The target is an RTX toxin-activating lysine-acyltransferase from Roseobacteraceae, or possibly one domain of it. Its site spans helices, strands and loops, mixing hydrophobic side chains with many arginines and lysines.

Target sequence: MNDLVDSTGKSLPRFETPSADLLRAYGDAMFLAFRSRYHSKISVGNLRSAFEPPLVFGQYKIFRFDGVPRAILTWANLSEEAEKKYVAGGGLLPSDWNSEGGRLWVIDIIAPYRKLMSGVWDWGMVPGNLSETGFLYIRPEKDRDSRRVVEVCFDRLPKKLKLLDLSKF

Starting 72-residue minibinder: GDDELVDYSMDFGFFPLDLGEDALEAGDLAEMRELYPELVRFLETPARRAMIVEEDEPRMREVVRRIAEALA

Co-folded model of the target and the binder:
């Protein structure tokens, strides 16, 4: 076992022995991704980039009903530099996901069952579940080429949600 | 059924608006009847209205108006 190599002859790192819980989370994420019109159309490599870092860092919530994963939410703590890259449409490196002192961004939600999104939303809006104060996220428009950055502040009135000016990134 | 697959992956918190607009475009009266009370609750309940991005509120009011006309 100490002599396992990949297809290029490179030795397999011993720290890549994932727990049963992590393997289950990979399976749950893929089960949901197969049921998403968006996620089912992207490459396995892009799915890995989207889900492996938050799964490994524990920056996800899987919502289960009847013992079955029905939704997943992932988040990241992004530095200012990672935010600029992300808002501009760039990918995130694994190290971007857990930046010290970074702001919390909801990165992805898969909720392919109509009535479950309100539960995902309600969980994220409870102070202490995802954040004590709020979070940010990118909201695509229907054409998928437009991007809106939304700031959520749990205590802001009259509106908890606010569109941010893209020039601020 | 219980496994209706709809892609909500990136529109956190605004399902009723998008579904309302789609139902109007399709002329789907049954879907409009299901959505109408939820959309009205979003607009009439201060806690729910606080969750509407300000720029989307006129869109939601227009969707509610058009659905009310279609159901009349």
């Amino acid at each position: 076992m100490n002599d396992l190599v990949d297809s290029t002859g490179k030795s397999l790192p011993r720290f890549e022995t994932p727990s049963a819980d992590l393997l289950r989370a990979y399976g749950d994420a893929m089960f949901l991704a197969f049921r998403s019109r968006y996620h089912s159309k992207i490459s396995v490599g892009n799915l890995r980039s989207a889900f492996e870092p938050p799964l490994v860092f524990g920056q996800y919530k899987i919502f289960r009903f009847d013992g079955v994963p029905r939704a997943i939410l992932t988040w990241a703590n992004l530095s200012e530099e990672a935010e600029k890259k992300y808002v501009a449409g760039g990918g995130l490196l694994p190290s971007d996901w857990n930046s010290e002192g970074g702001r919390l961004w909801v990165i992805d939600i898969i909720a392919p069952y109509r009535k479950l999104m309100s539960g995902v939303w309600d969980w994220g809006m409870v102070p202490g579940n995802l954040s004590e104060t709020g979070f940010l996220y990118i909201r695509p428009e229907k054409d998928r080429d437009s991007r809106r950055v939304v700031e959520v502040c749990f205590d802001r009135l009259p509106k908890k949600l606010k569109l941010l000016d893209l020039s601020k990134f | 059924g219980d496994d209706e697959l709809v892609d909500y992956s990136m529109d956190f918190g605004f399902f009723p608006l998008d579904l309302g607009e789609d139902a109007l475009e399709a002329g789907d009266l049954a879907e409009m009847r299901e959505l109408y009370p939820e959309l009205v609750r979003f607009l009439e309940t201060p806690a729910r209205r606080a969750m509407i991005v300000e720029e989307d509120e006129p869109r939601m009011r227009e969707v509610v108006r058009r659905i009310a006309e279609a159901l009349a």

Every statement about binding here comes from prediction, and the structures are likewise computed, not measured. Each mutant makes one or more swaps in the incumbent, the best binder so far.

## Mutant 1

The swap is F to Y at position 12, in helix 1. The old ring rests against target I109, W121, F135 and Y137, and its backbone hydrogen-bonds to Y137. Computed binding goes up, and the swap is kept.

The tyrosine lies against target E141 and K142. Binder F14 picks up target I109, while binder E25 replaces D18 at target K142. The hydroxyl may favor partly polar surroundings, leaving the hydrophobic spot to a neighbor.

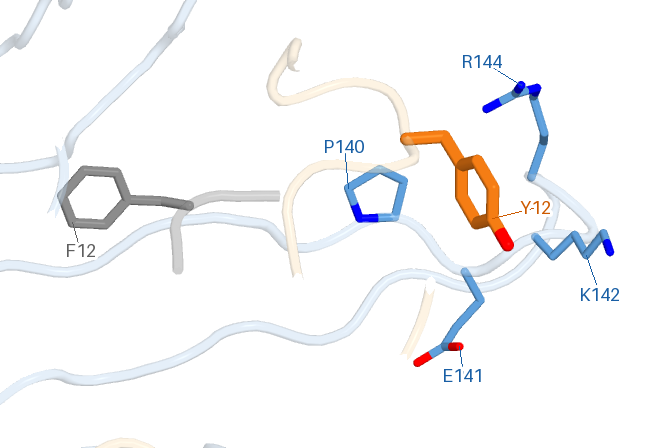
F to Y at position 12, overlaid on the new pose, with the old side chain gray, the new orange, and target P140, E141, K142 and R144 blue. In every panel, a dashed line is a polar contact in that particular model; the discussion ignores those that don't recur across predictions.

## Mutant 2

D to S at position 11 changes a loop residue that only grazes target Y38. Computed binding holds steady, so the incumbent stays. Serine finds no lasting partner, and in this pose there was probably little to lose.

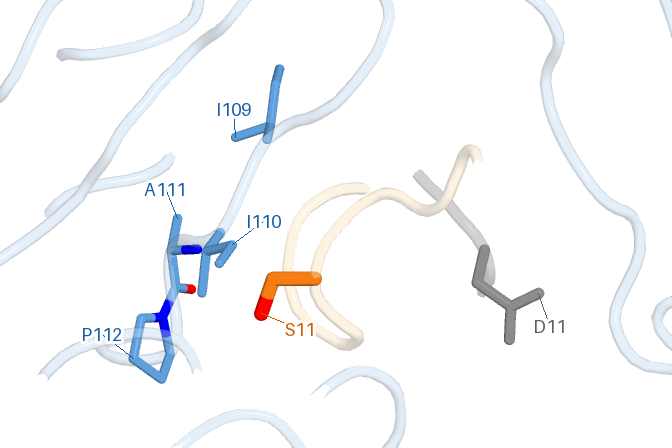
D to S at position 11, overlaid near target I109, I110, A111 and P112.

## Mutant 3

This mutant pairs M to I at position 10 with F to L at position 14. The loop methionine touches target V106, D108, I109 and Y137, and the helix 1 phenylalanine touches target I109, M117 and W121. Computed binding goes up, and both swaps carry forward.

Isoleucine meets target I109, Y137 and P140, while leucine keeps the ring's partners and adds target A111. These branched side chains may fit the hydrophobic surface better, though neither is tested alone.

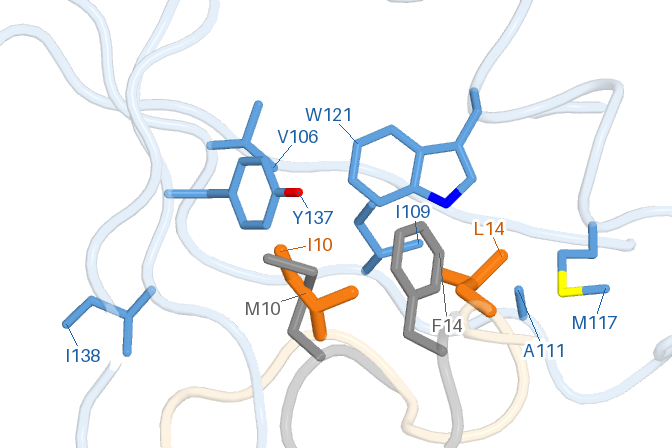
M to I at position 10 and F to L at position 14, among target I109, A111, M117, W121 and Y137.

## Mutant 4

D to S at position 11 returns, with E to K at position 54 in helix 4. The aspartate now hydrogen-bonds with target S36, H39 and the backbones of I109 and A111, while the glutamate brushes target K159. Computed binding goes down sharply, and both swaps are dropped.

The pose shifts, leaving serine skimming target P140 and lysine skimming target K159. Losing the aspartate's newly acquired bonds could explain the contrast with mutant 2, but lysine near lysine may also contribute.

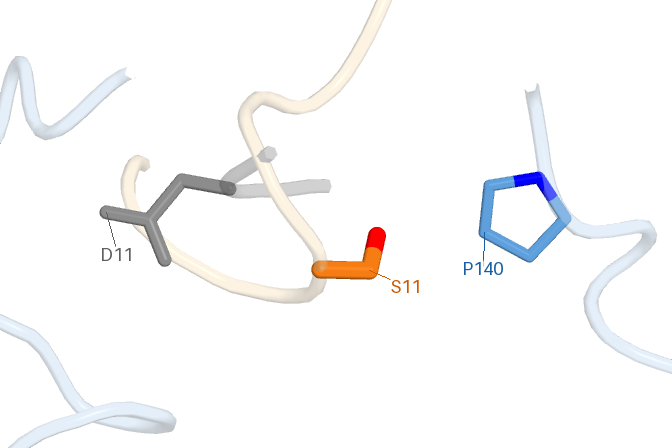
D to S at position 11, overlaid near target P140.

## Mutant 5

The swaps are P to Y at position 16, in helix 1, and E to H at position 55, in helix 4. The proline has no stable target partner, and the glutamate leans on target L163. Computed binding is about level, so neither is kept.

Although the pose shifts, tyrosine stays unengaged and histidine still meets target L163. That contact apparently needs no negative charge.

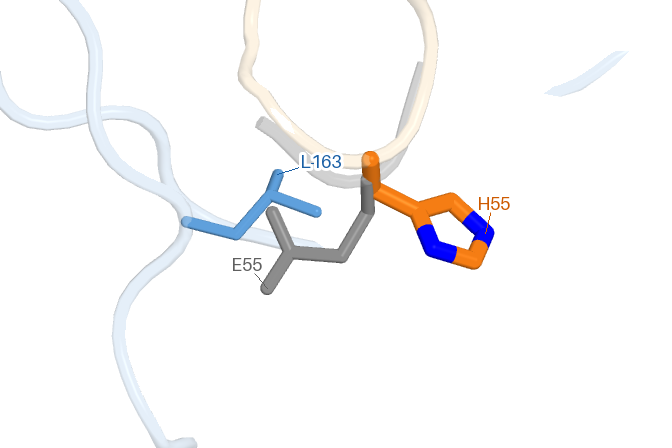
E to H at position 55, beside target L163.

## Mutant 6

Three swaps come together: S to H at position 9, G to P at position 13, and F to Q at position 15. The loop serine contacts target Y38, H39 and D108. In helix 1, the glycine grazes target M117 and the phenylalanine covers target W121, Y137, R139 and P140. Computed binding goes up, making this the incumbent.

Histidine and glutamine only brush target M117, and proline target L161. However, the pose shifts, bringing binder L5, V6 and D7 against target Y113, P112 and R37. The gain may come from this repositioning, perhaps helped by proline's rigidity, but no single swap can be credited.

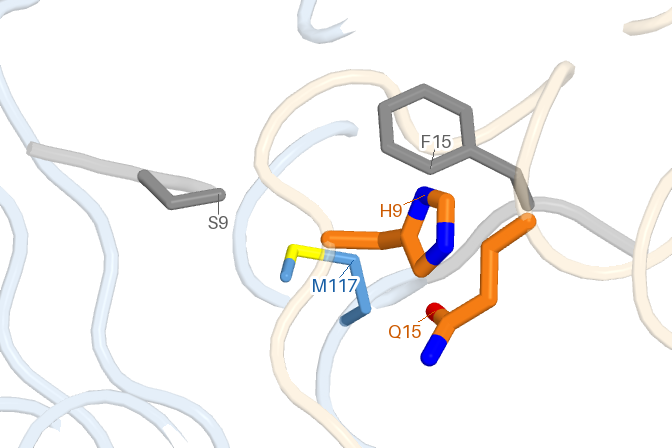
S to H at position 9 and F to Q at position 15, overlaid near target M117.

## Mutant 7

R to E at position 48 reverses a helix 3 charge that forms a salt bridge with target D122. Computed binding goes down, and arginine stays. Glutamate holds no target contact. The likely cost is a lost bridge combined with repulsion between two acids.

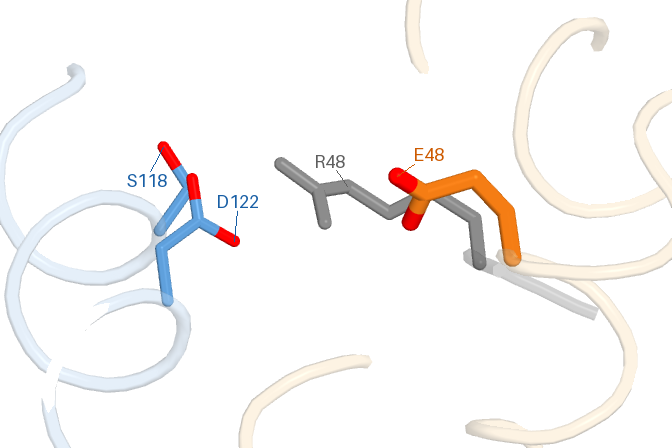
R to E at position 48, near target S118 and D122.

## Mutant 8

E to D at position 4 shortens a loop residue in faint contact with target P112 and R114. With computed binding essentially unchanged, the incumbent remains. Aspartate loses those contacts, suggesting that they matter little.

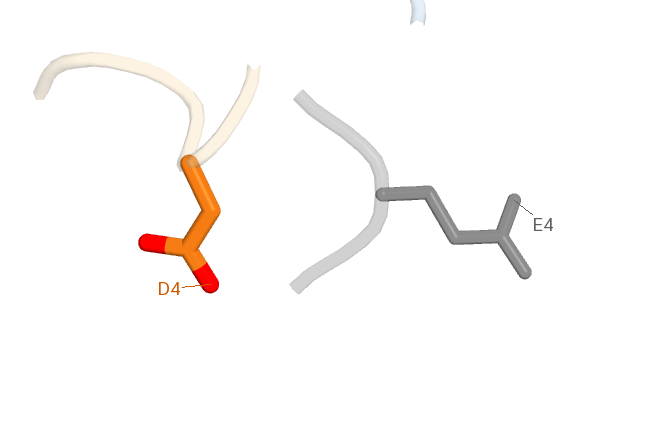
E to D at position 4, overlaid, with no target residue close enough to draw.

## Mutant 9

This mutant combines I to A at position 10, Y to F at position 12, and V to T at position 53. The isoleucine lies against target V106, D108, I109, Y137 and P140. The tyrosine now meets target M117, S118 and W121, and the loop valine meets target L161 and L163. Computed binding goes down, so none is kept.

Alanine scarcely reaches the target, phenylalanine keeps the same partners, and threonine loses target L163. Reduced hydrophobic packing is a plausible cause.

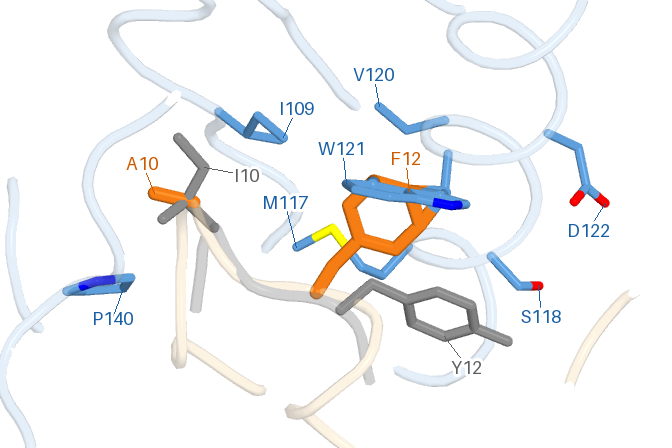
I to A at position 10 and Y to F at position 12, near target I109, M117, S118, W121 and P140.

## Mutant 10

Here I to A at position 10 and Y to F at position 12 come without the third swap, starting from the same contacts. Again computed binding goes down and the incumbent stands, so threonine is not needed for a drop.

Phenylalanine preserves the ring's contacts, whereas alanine makes only glancing ones. That points toward the missing isoleucine bulk, although the missing hydroxyl cannot be excluded.

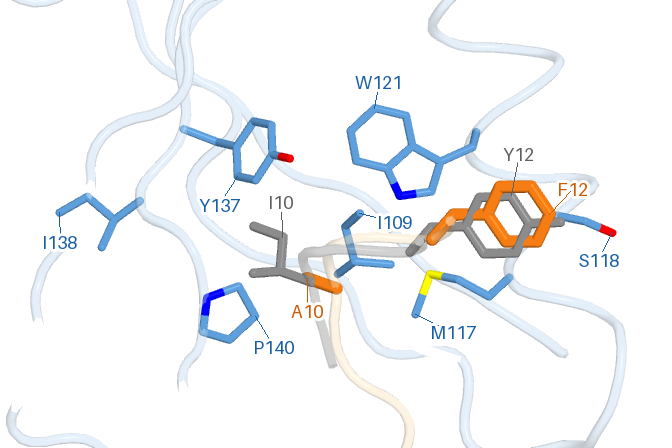
I to A at position 10 and Y to F at position 12, with target I109, M117, W121, Y137 and P140.

## Mutant 11

P to L at position 16 accompanies A to G at position 68, in helix 4. Neither old residue has a lasting target contact. Computed binding goes up, and both join the incumbent.

The new residues are also unengaged, so their contacts do not explain the gain. Elsewhere, binder D7 gains target S36, binder Y8 gains target A111 and R114, and binder I10 loses target D108, W121 and P140.

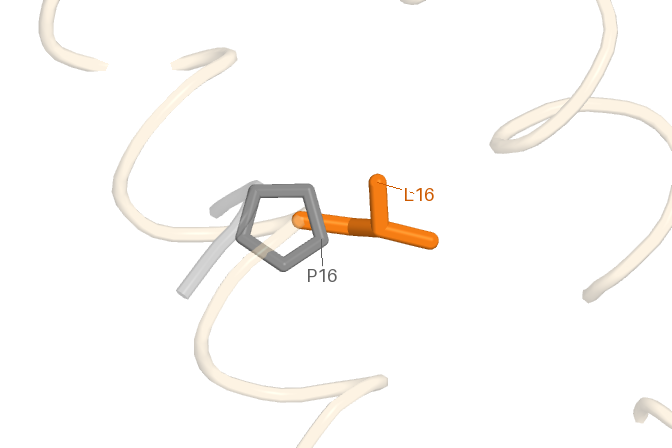
P to L at position 16, with no target residue in drawing range.

## Mutant 12

E to D at position 4 is paired with L to M at position 19, in helix 1. Neither old residue now engages the target. Computed binding hardly moves, and the incumbent stays.

Aspartate makes a backbone hydrogen bond with target R114, which methionine grazes. Contacts lost by binder L5, D7 and Y8 may offset this.

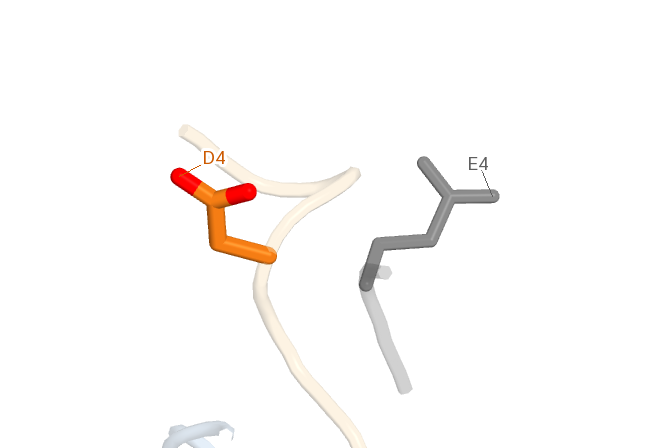
E to D at position 4, overlaid, with no target residue drawn.

## Mutant 13

E to L at position 31 replaces a helix 2 acid that bridges to target R114. Computed binding stays about the same, and glutamate is retained. Leucine only brushes the arginine, but binder E34 also pairs with it, which may make one bridge dispensable.

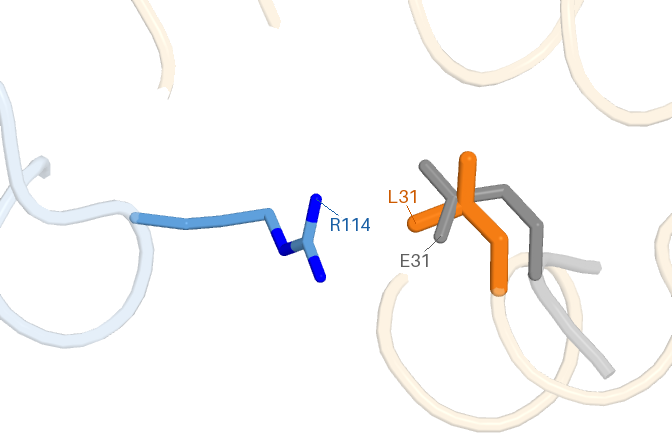
E to L at position 31, beside target R114.

## Mutant 14

L to R at position 29 alters a helix 2 residue with no steady target partner. There is no real change in computed binding, or in the incumbent. Arginine finds no partner either, probably because it lies outside the interface.

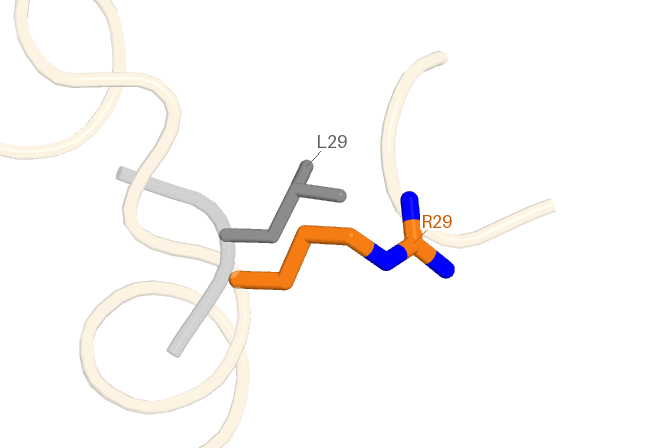
L to R at position 29, with no target residue near enough to show.

## Mutant 15

L to M at position 19 comes with R to E at position 61, in helix 4. Both old residues lack stable target contacts. Computed binding is flat, and neither swap is adopted.

Methionine settles against target M117, while glutamate stays free. Binder R49 approaches target K159, and their like charges may cancel any packing benefit.

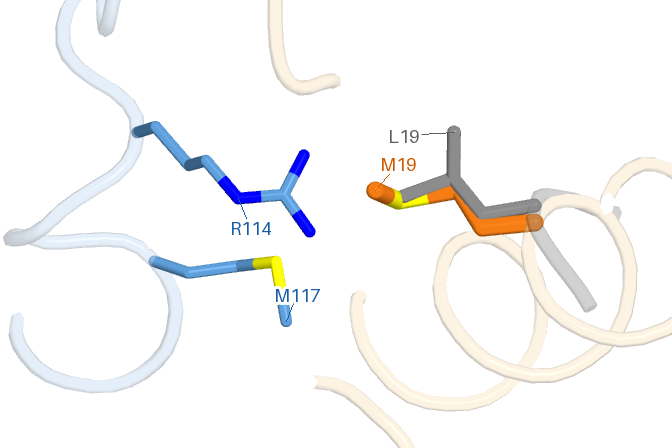
L to M at position 19, near target R114 and M117.

## Mutant 16

The swaps are D to Y at position 56 and E to K at position 57. These helix 4 acids form salt bridges with target R139 and K159, respectively. Computed binding goes down steeply, so both acids stay.

Tyrosine barely reaches target R139, lysine has no partner, and binder Y8, E34 and R49 lose contacts too. This basic patch probably needs negative charge opposite it, though each swap's share is unknown.

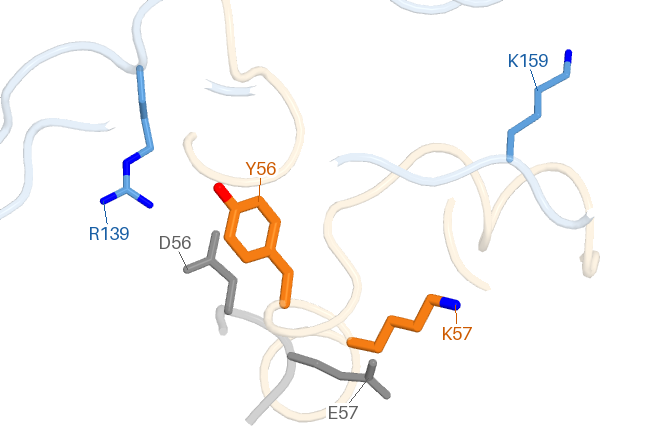
D to Y at position 56 and E to K at position 57, with target R139 and K159.

## Mutant 17

E to Q at position 38, in helix 2, joins R to I at position 48. The glutamate grazes target S118, and the arginine pairs with target D122. Computed binding shows little change, leaving the incumbent in place.

Neither new residue holds a contact, but binder R41 takes over the bridge. That substitute, and the absence of an added acid, may explain the difference from mutant 7.

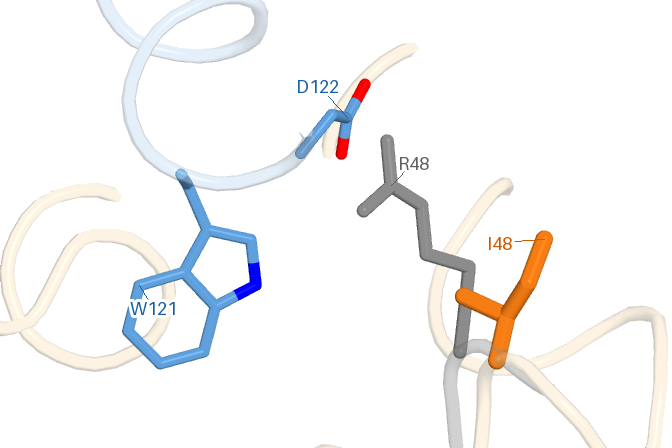
R to I at position 48, near target W121 and D122.

## Mutant 18

This mutant combines L to M at position 19, L to R at position 29, and R to E at position 61. None of the old residues steadily touches the target. Computed binding remains level, and the swaps are set aside.

Only methionine engages, against target M117. Binder R49 again nears target K159, suggesting the same trade as in mutant 15.

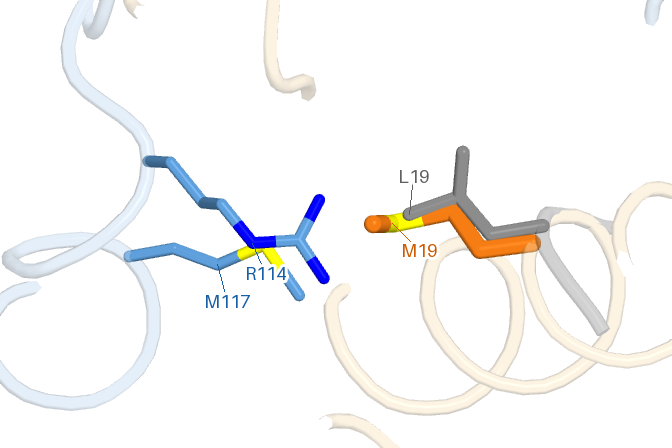
L to M at position 19 in the triple mutant, with target R114 and M117.

## What the predictions favor

The best design is mutant 11, whose computed binding is far above that of the start. It carries H9, I10, Y12, P13, L14, Q15, L16 and G68, accumulated from mutants 1, 3, 6 and 11.

Final sequence: GDDELVDYHIDYPLQLLDLGEDALEAGDLAEMRELYPELVRFLETPARRAMIVEEDEPRMREVVRRIGEALA

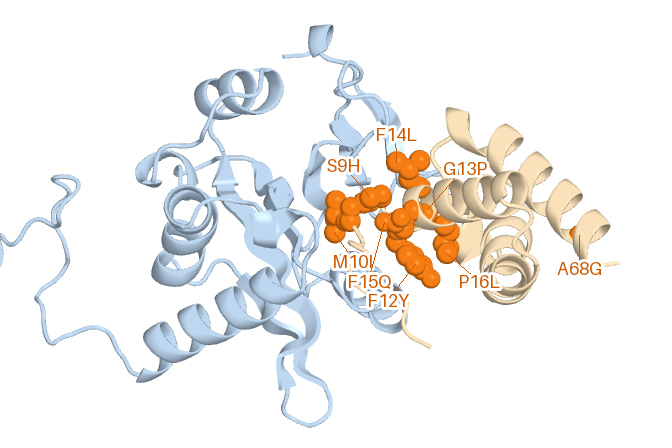
The whole final complex, with the target pale blue, the binder pale orange, and side chains that differ from the start as orange spheres.

In this confidently predicted interface, the binder's first loop and the start of helix 1 supply much of the packing. The predictions favor a bulky aliphatic side chain at position 10, against target V106, I109 and Y137, and tyrosine at position 12, against target M117, S118 and W121. Binder M51 and V53 extend the hydrophobic contact to target M125, L161 and L163, though neither is tested alone.

Around this packing, the predictions favor complementary charge: acids at binder positions 11 and 56 for target R139, an acid at 57 for target K159, and a basic residue within reach of target D122. Binder E31 and E34 both face target R114, and the first appears replaceable. Positions 4, 19, 29 and 61 tolerate the swaps tried.

The changes to avoid are an acid at position 48, alanine at 10 together with phenylalanine at 12, serine at 11 together with lysine at 54, and replacing both acids at 56 and 57.